The site on this bacterial GntR-type helix-turn-helix domain protein posed a mixed chemical problem. Hydrophobic side chains near the N-terminus lay among charged loops and a short helix, so a nanobody had to cover nonpolar surface while accommodating acidic and basic groups. Every structure and outcome here was computed, with better or worse referring to modelled interface quality and nothing tested by experiment.

Target sequence: MIIELDMSSDIPIYVQLRNQIVKGIGKGELKADEKLPTVRQLAADAGVNTMTVSKAYQILKNEGFIRTDRRLGAFVADNIDMNKDFCEKLEAELELLSAEACITGMDKETFLNMCS

Starting nanobody: QVQLVESVGGLVQPGDSLRLSCAASGPISRKYSVAWFRQVPGKEREFVSHIGLAGYTEYADSVEGRFTISRDSAKRTVYLQMNTLAPEDTAAYYCAAINRIVIGPDRQGNYASWGQGTLVTVSS

Co-folded model of the target and the binder:
Amino acid sequence: MIIELDMSSDIPIYVQLRNQIVKGIGKGELKADEKLPTVRQLAADAGVNTMTVSKAYQILKNEGFIRTDRRLGAFVADNIDMNKDFCEKLEAELELLSAEACITGMDKETFLNMCS
Amino acid sequence: QVQLVESVGGLVQPGDSLRLSCAASGPISRKYSVAWFRQVPGKEREFVSHIGLAGYTEYADSVEGRFTISRDSAKRTVYLQMNTLAPEDTAAYYCAAINRIVIGPDRQGNYASWGQGTLVTVSS
Repeated sequence: MIIELDMSSDIPIYVQLRNQIVKGIGKGELKADEKLPTVRQLAADAGVNTMTVSKAYQILKNEGFIRTDRRLGAFVADNIDMNKDFCEKLEAELELLSAEACITGMDKETFLNMCS
Repeated sequence: QVQLVESVGGLVQPGDSLRLSCAASGPISRKYSVAWFRQVPGKEREFVSHIGLAGYTEYADSVEGRFTISRDSAKRTVYLQMNTLAPEDTAAYYCAAINRIVIGPDRQGNYASWGQGTLVTVSS
């Protein structure tokens, strides 16, 4: 998959990396057990600090999207329980979006139709 | 935007070595990821090797240990050193490039710029 980083964005680079890898997994561009570059290799290619990539990988590992092997490096997780984690995340994000929609005067029916 | 020119391939014997080059030219000459793909007639293009913006390399299992990808940034050229060639390595070889970071398995759809291809024939 292609990684694009915006160095001028207010979004931290480690968040951008995490979000793009998650999207790549969700779109099937990265599949279970596929190898990822090492922290050092990706940091070098991206022109960023290794701690930035390490933080993104640690978040992805903690969220269950990737696994690490001490000898073989980082891989896309092979058994992601997306149903539970996805539902919890979706509820939290929809709660925030529905609040923003309500502030702008959007009626509930219109908001629900955008979600379909 | 970037134009890619592969070196001339050749006819070689089993066990021989051959080096392909991919020279980049055009208005966009920044860092780029380069991959080599190969195609046997009647089959889809298959991944051979990749070199990332800062020198990260990947190889298809079928060529790992025999092929080496490298970059000469001063010449804006990527090389594929092919050692211990076998008849199954006979194919048209294509270089491809993108000015982005590529991670995970290389797919031909990841690349926007392609060379014209060069034929490598290993006699049987």

Numbering ran sequentially along each chain, without an antibody scheme. Residues named from Met1 to Ala46 belong to the target, and those from position 52 upward to the binder. At the start, the binder's CDR2 lay against the target helix around Asp45, while CDR3 ran along the N-terminal segment and reached Glu34. Each variant was built on and compared with the best design so far, the incumbent.

The first variant, Y56A/R100V, ranked far worse than the start. In CDR2, Tyr56 had packed on the target's Pro37 and Gln41. In CDR3, Arg100 had lain against Ile2 and Glu4, forming a salt bridge with the latter. The swaps removed both a ring and a charge, but the variant could not be placed reliably, and neither loss could be singled out.

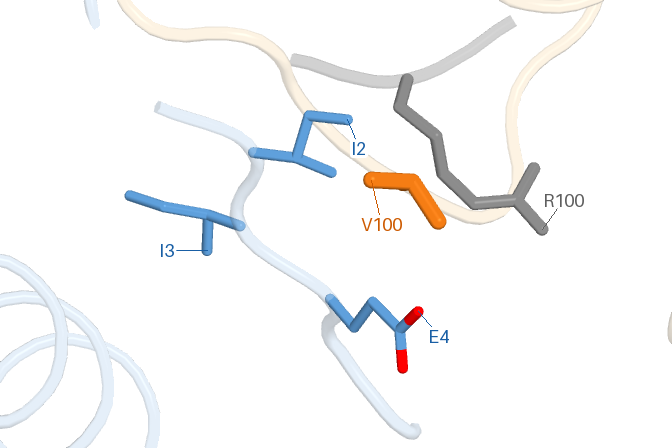
R100V beside target Ile2, Ile3 and Glu4, with the old side chain in gray, the new one in orange and target residues in blue. Dashes in these pictures mark polar contacts in a single prediction; the text follows the consensus of the predictions, so the two can differ.

Y56H/I101L/G104S was predicted to bind more weakly. Ile101 in CDR3 had made a backbone-to-backbone hydrogen bond with target Ile3 and packed against Ile3, Asp45 and Ala46, whereas Gly104 had only grazed Leu30 and Lys35. Leucine branches farther from the backbone than isoleucine, and histidine is smaller and more polar than tyrosine. Either might have spoiled the fit, though no dependable model emerged to show it.

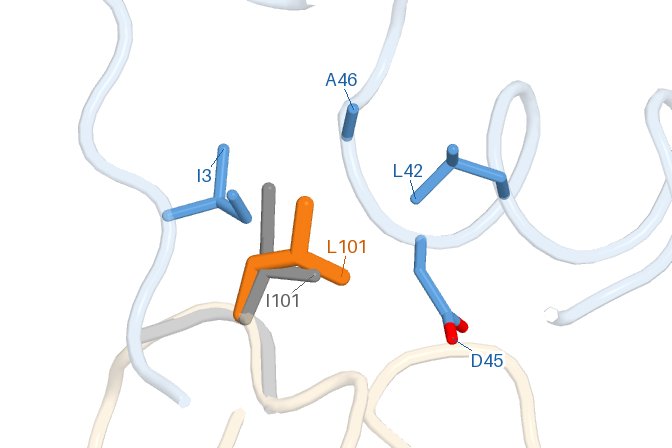
I101L with target Ile3, Leu42, Asp45 and Ala46.

With I103L/P105G, predicted affinity was lower. Ile103 had paired its backbone with target Met1 and packed among Met1, Ile3, Ile21 and Pro37, while Pro105 had rested on Glu34. The new binding mode was uncertain. Reshaping a hydrophobic anchor while replacing a rigid proline with glycine could have loosened the tip of CDR3.

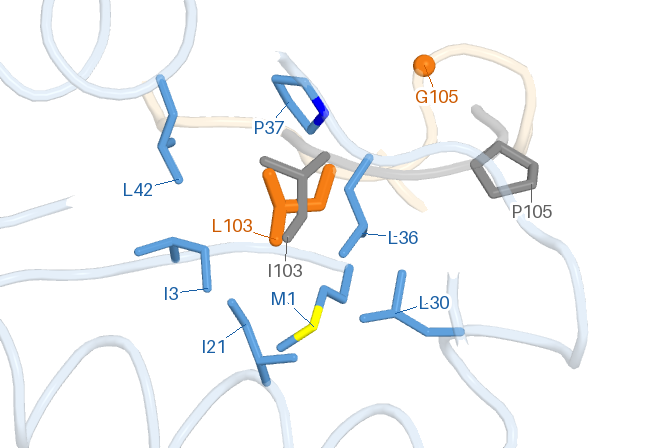
I103L and P105G near target Met1, Ile3, Ile21, Leu30 and Pro37.

A54G/G104S ranked better and became the incumbent. Gly54 gave up alanine's packing on target Ala44 and Asp45 but kept the backbone hydrogen bond to Asp45. The hydroxyl-bearing Ser104 hydrogen-bonded to Glu34, where glycine had offered little. Elsewhere, Tyr56 traded Pro37 for Arg40 and Ala44, Ile101 reached Leu5, and Pro105 left Glu34. Both loops seemed to have resettled, so the gain belonged to the pair of swaps.

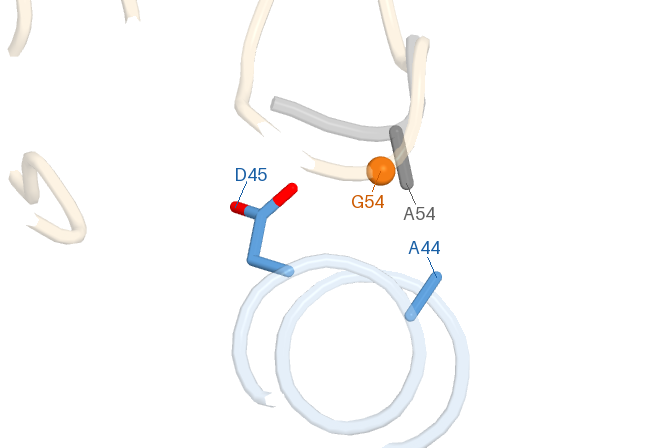
A54G next to target Ala44 and Asp45.

L53Y/G54N/I103L was predicted to bind far more weakly than this new incumbent. Leu53 and Gly54 had both hydrogen-bonded to target Asp45 through their backbones, and Leu53 had also packed on it. Larger side chains may have crowded that close approach, while leucine again altered the anchor against Met1, Ile3 and Pro37. No convincing complex was available to separate these effects.

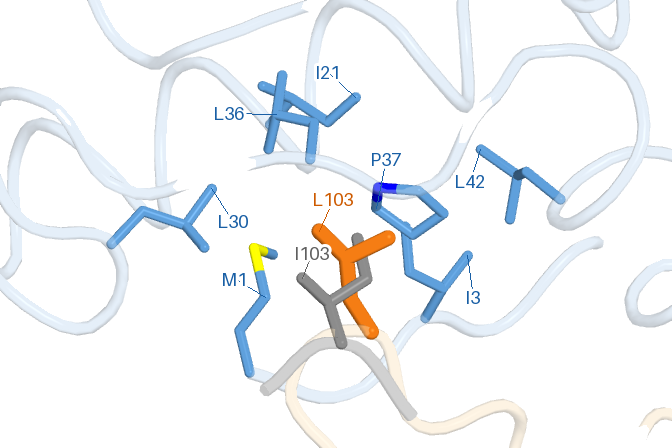
I103L among target Met1, Ile3, Ile21, Leu30, Leu36, Pro37 and Leu42.

Predicted affinity was also much lower for L53G/G54L/I101V, whose placement remained unresolved. The swaps stripped away the side chain covering target Asp45, put bulk at the neighbouring glycine, and shortened the isoleucine that had spanned Ile3, Leu5, Asp45 and Ala46. Moving a leucine one position along CDR2 was apparently no substitute, at least alongside the smaller CDR3 residue.

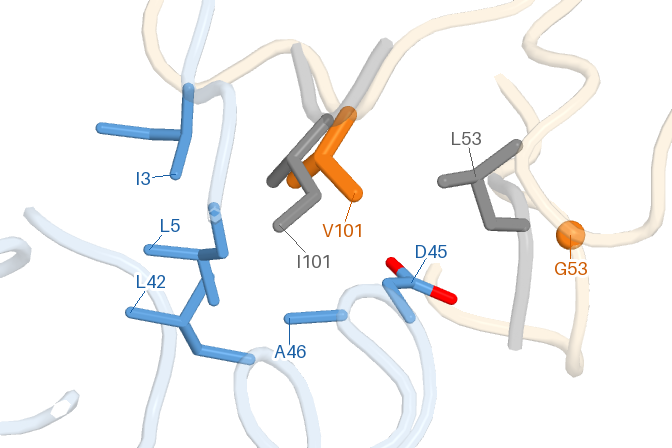
I101V and L53G with target Ile3, Leu5, Leu42, Asp45 and Ala46.

G52P/R107L ranked far worse. Gly52 had only brushed target Asp45, but proline restricts the backbone and could have distorted CDR2. In CDR3, Arg107 had formed a salt bridge with Glu34 and a hydrogen bond to the Glu29 backbone, neither of which a leucine side chain can supply. Without a trustworthy structure, the cause stayed open.

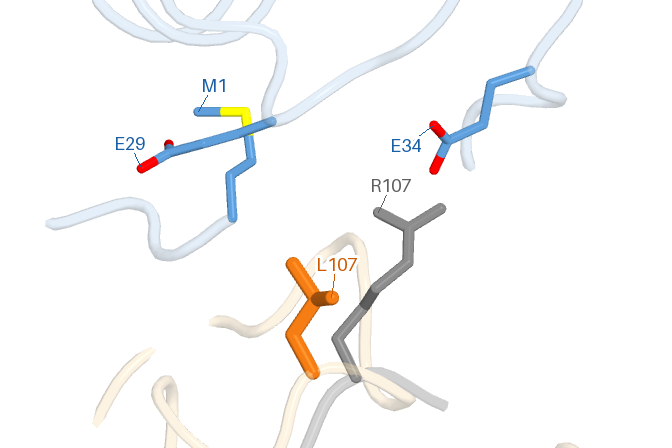
R107L near target Met1, Glu29 and Glu34.

For G54N/R100L/N110S, predicted affinity was far lower, and the model did not settle on an orientation. Asparagine again enlarged the position beside target Asp45, and leucine could not reproduce the Arg100 salt bridge to Glu4. Asn110 in CDR3 had hydrogen-bonded to the Met1 backbone and packed on Met1 and Ile2, a reach that serine might have lacked.

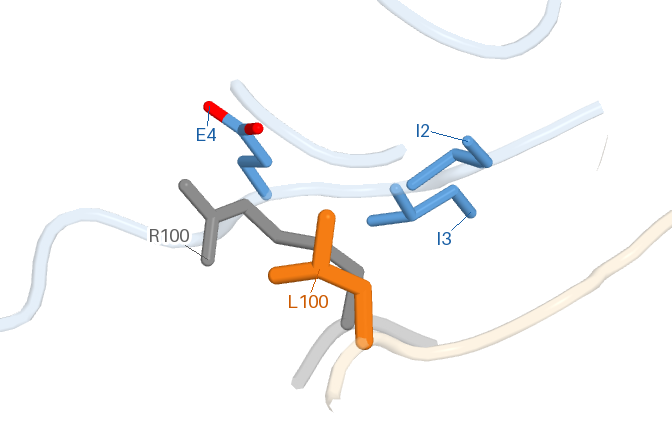
R100L alongside target Ile2, Ile3 and Glu4.

L53M/G54T/S104A likewise ranked much worse. Methionine and the beta-branched threonine replaced the residues whose backbones had held target Asp45, and alanine removed the Ser104 hydroxyl available to Glu34. Polar contacts in both loops were thus at risk, although the prediction was too uncertain to show which had gone.

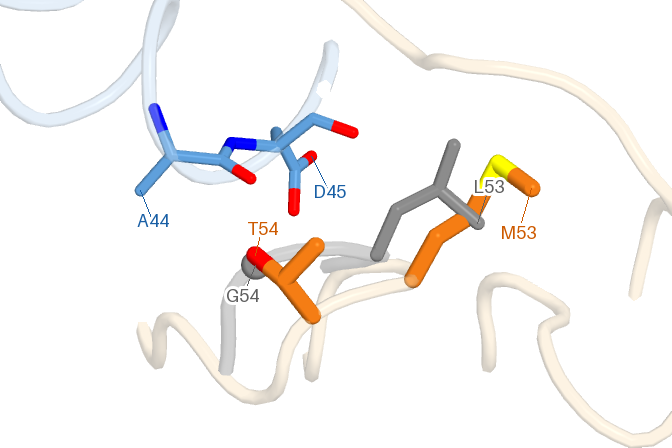
G54T and L53M beside target Ala44 and Asp45.

G55R/I101V was predicted to bind much more weakly. Arg55, like the glycine before it, scarcely met target Asp45, so its charge found no salt bridge there. Val101 kept the backbone bond to Ile3 and the packing on Ile3, Asp45 and Ala46, but no longer reached Leu5. Leu53 also lost its hydrogen bond to Asp45, and Tyr56 came off Arg40 and Ala44. Thinner packing in CDR3 and a disturbed CDR2 could both have contributed.

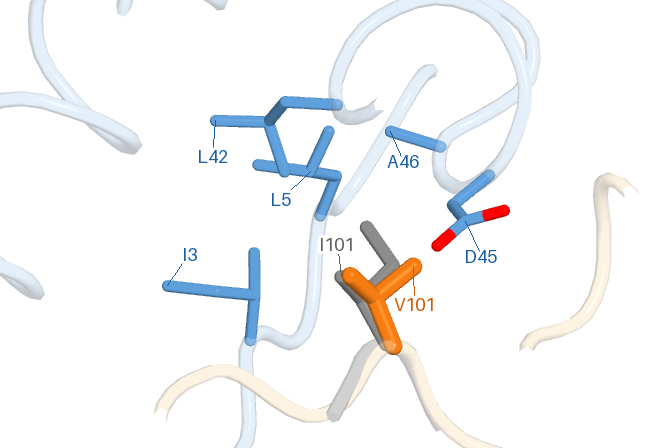
I101V with target Ile3, Leu5, Leu42, Asp45 and Ala46.

E58T/R100H/N110A ranked far below the incumbent and gave no credible docking arrangement. Glu58 in CDR2 had been only marginally in contact with target Gln41. The other swaps changed the residues flanking Ile2: histidine, mostly neutral, was unlikely to pair with Glu4 as arginine had, and alanine lacked the Asn110 amide that could bond to Met1.

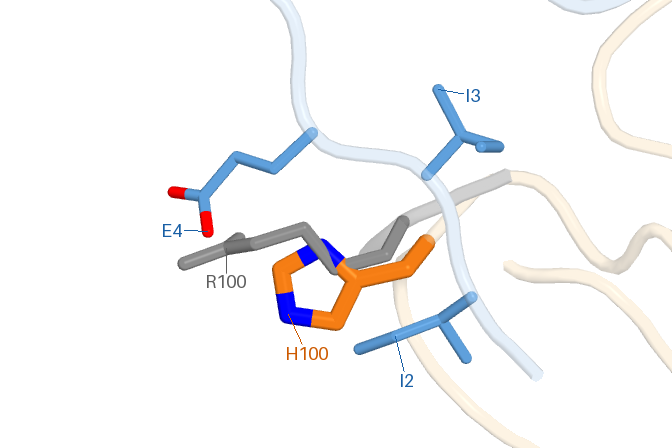
R100H near target Ile2, Ile3 and Glu4.

G54S/S104K left predicted affinity about unchanged. Ser54 retained the backbone bond to target Asp45, added another hydrogen bond to it, and packed on Ala44 and Asp45. Lys104 lost serine's bond to Glu34 and merely skimmed Leu30, Glu34 and Lys35, while Asn110 lost its packing on Met1. Gains and losses may have cancelled. A small polar residue evidently fitted at position 54, but the incumbent stayed.

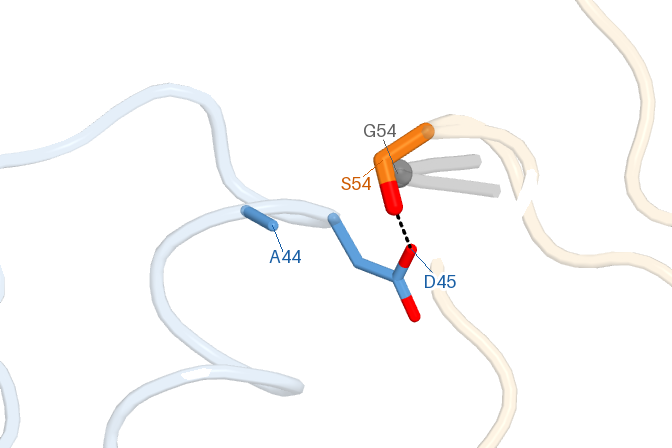
G54S against target Ala44 and Asp45.

G52R/N99A/R100A was predicted to bind more tightly and took over as the incumbent. Where glycine had hardly touched the target, Arg52 packed along Pro37, Gln41 and Asp45 and formed a salt bridge with Asp45. Ala100 stayed on Ile2 but gave up Glu4, and position 99 had no steady contact before or after. Ile101 gained Leu42 and Ile103 gained Leu30, while Leu53 lost its backbone bond to Asp45.

Arginine's long chain and charged tip suited a partly nonpolar surface ending in an acid, making Arg52 a plausible contributor, though it was never tested alone. The Glu4 salt bridge was dispensable in this setting, so its removal could not simply be blamed for the earlier results at position 100.

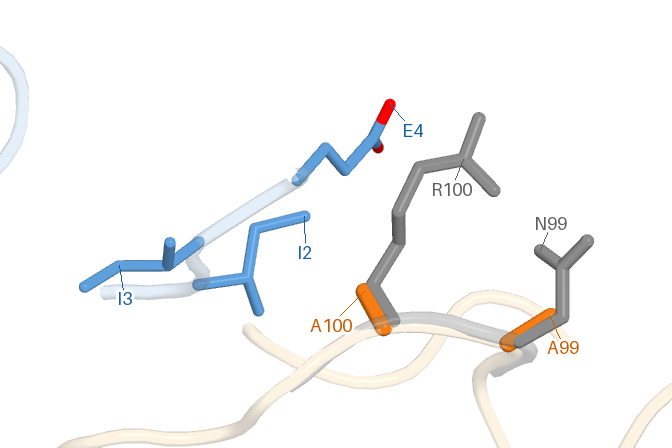
R100A and N99A with target Ile2, Ile3 and Glu4.

Against that incumbent, G54K/Y56S/I98M ranked far worse. Lysine put a long side chain where the Gly54 backbone had met target Asp45, and serine removed the ring covering Arg40, Gln41 and Ala44. Methionine replaced Ile98, a CDR3 contact with Ile2. The complex could not be modelled with confidence, but a positive charge near Asp45 was evidently not enough to offset the other changes.

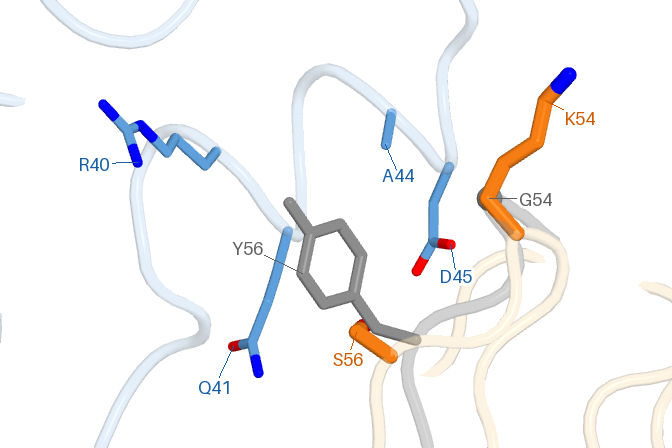
Y56S and G54K beside target Arg40, Gln41, Ala44 and Asp45.

Predicted affinity was much lower with G54P/I103Q/S104R, and its geometry was indeterminate. Proline lacks the backbone NH with which Gly54 could donate a hydrogen bond to target Asp45. Glutamine brought a polar amide to the position that had packed on Met1, Ile3, Leu30 and Pro37, and arginine replaced the compact serine at Glu34. Any of these might have been costly.

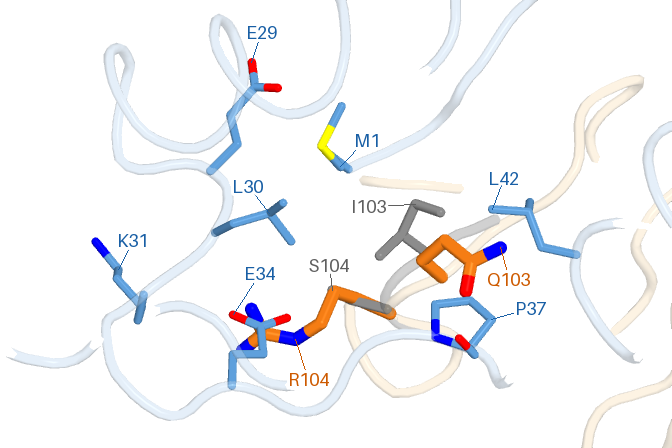
I103Q and S104R, laid onto the earlier design's pose, near target Met1, Leu30, Glu34 and Pro37.

V102T/I103G/S104W was predicted to bind far more weakly. Val102 had made only glancing contact with target Met1 and Ile2. Glycine, however, deleted the hydrophobic side chain at 103, and tryptophan put a large ring where serine had bonded to Glu34. No reliable placement resulted, suggesting that bulk next door did not make up for the missing isoleucine.

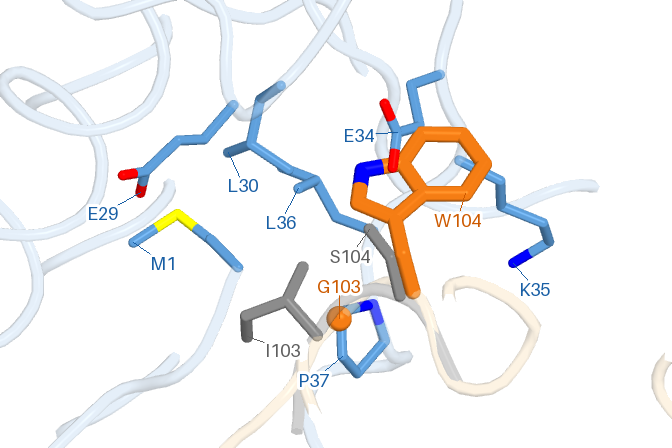
I103G and S104W, overlaid on the earlier design's pose, near target Met1, Leu30, Glu34 and Pro37.

L53I/R107E ranked about level with the incumbent, which was retained. Ile53 packed on target Asp45 as leucine had. Glu107 made no lasting contact, forfeiting the Glu34 salt bridge and the bond to the Glu29 backbone. Ser104 gained a hydrogen bond to the Met1 backbone, and Ile101 lost Leu42. That a charge reversal was tolerated suggested that the Arg107 contacts were peripheral or compensated, and cast doubt on their loss as the explanation for G52P/R107L.

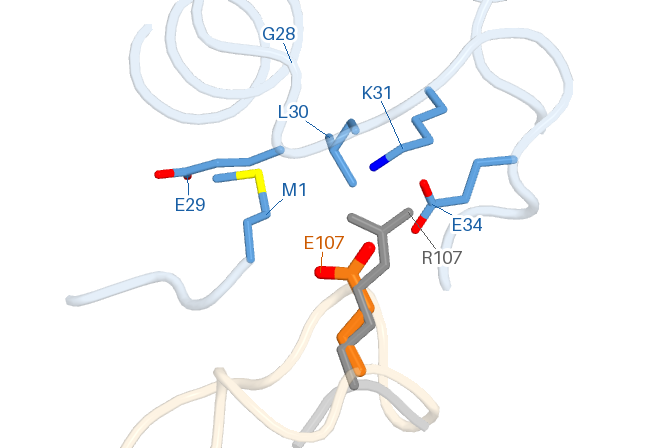
R107E near target Met1, Glu29, Lys31 and Glu34.

Y56M/I98P ranked much worse. Met56 still packed on target Arg40 and Gln41 but missed Ala44, Pro98 lost hold of Ile2, and Ile101 slipped off Leu42. A flexible chain may have covered the helix less well than a flat ring, and proline may have bent the base of CDR3. The two effects were not separable.

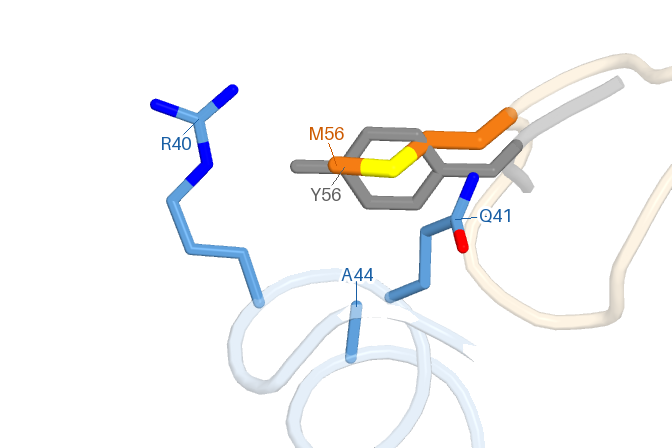
Y56M against target Arg40, Gln41 and Ala44.

With L53V/N110G, predicted affinity was far lower. Val53 continued to pack on target Asp45, but Gly110 lost the hydrogen bond and packing at Met1 and only just reached Ile2. Ile101 also lost Leu5 and Leu42. The pattern suggested that Asn110 had helped seat CDR3 along the N-terminus, although a contribution from the shorter valine could not be excluded.

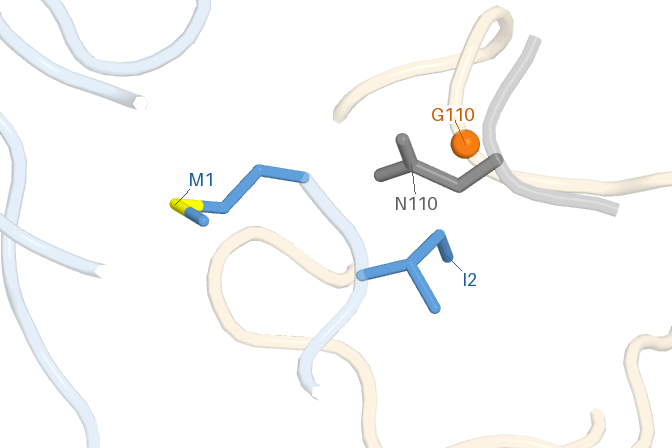
N110G beside target Met1 and Ile2.

The best design overall carried G52R/A54G/N99A/R100A/G104S. It ranked far better than the start, and its predicted interface was moderately confident.

Final nanobody: QVQLVESVGGLVQPGDSLRLSCAASGPISRKYSVAWFRQVPGKEREFVSHIRLGGYTEYADSVEGRFTISRDSAKRTVYLQMNTLAPEDTAAYYCAAIAAIVISPDRQGNYASWGQGTLVTVSS

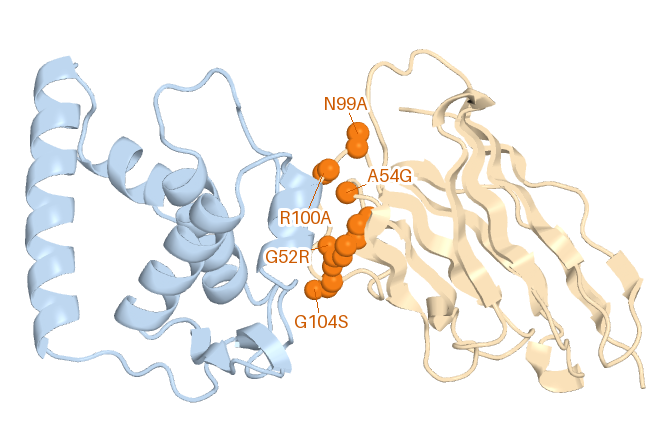
The whole final complex, with the target in pale blue, the binder in pale orange and side chains that differ from the start as orange spheres.

The predictions favored a binder that gripped both the target's N-terminal segment and its helix around Asp45. In CDR3, that meant isoleucines at 101 and 103, pairing their backbones with Ile3 and Met1 and packing into the nonpolar surface that included Leu5, Leu30, Pro37 and Leu42. Ile98 and a small Ala100 covered Ile2, Asn110 held Met1, and Ser104 offered a hydroxyl to Glu34. In CDR2, the favored arrangement was Arg52 paired with Asp45, leucine or isoleucine at 53, glycine or serine at 54, and a tyrosine ring at 56 over Arg40, Gln41 and Ala44.

The salt bridges to Glu4 and Glu34 appeared negotiable. The changes to avoid were shrinking or reshaping either anchoring isoleucine, adding bulk at 54, replacing Tyr56 or Asn110, and introducing proline at 52, 54 or 98. Because every swap came in combination, these preferences were inferences from recurring patterns in the predictions.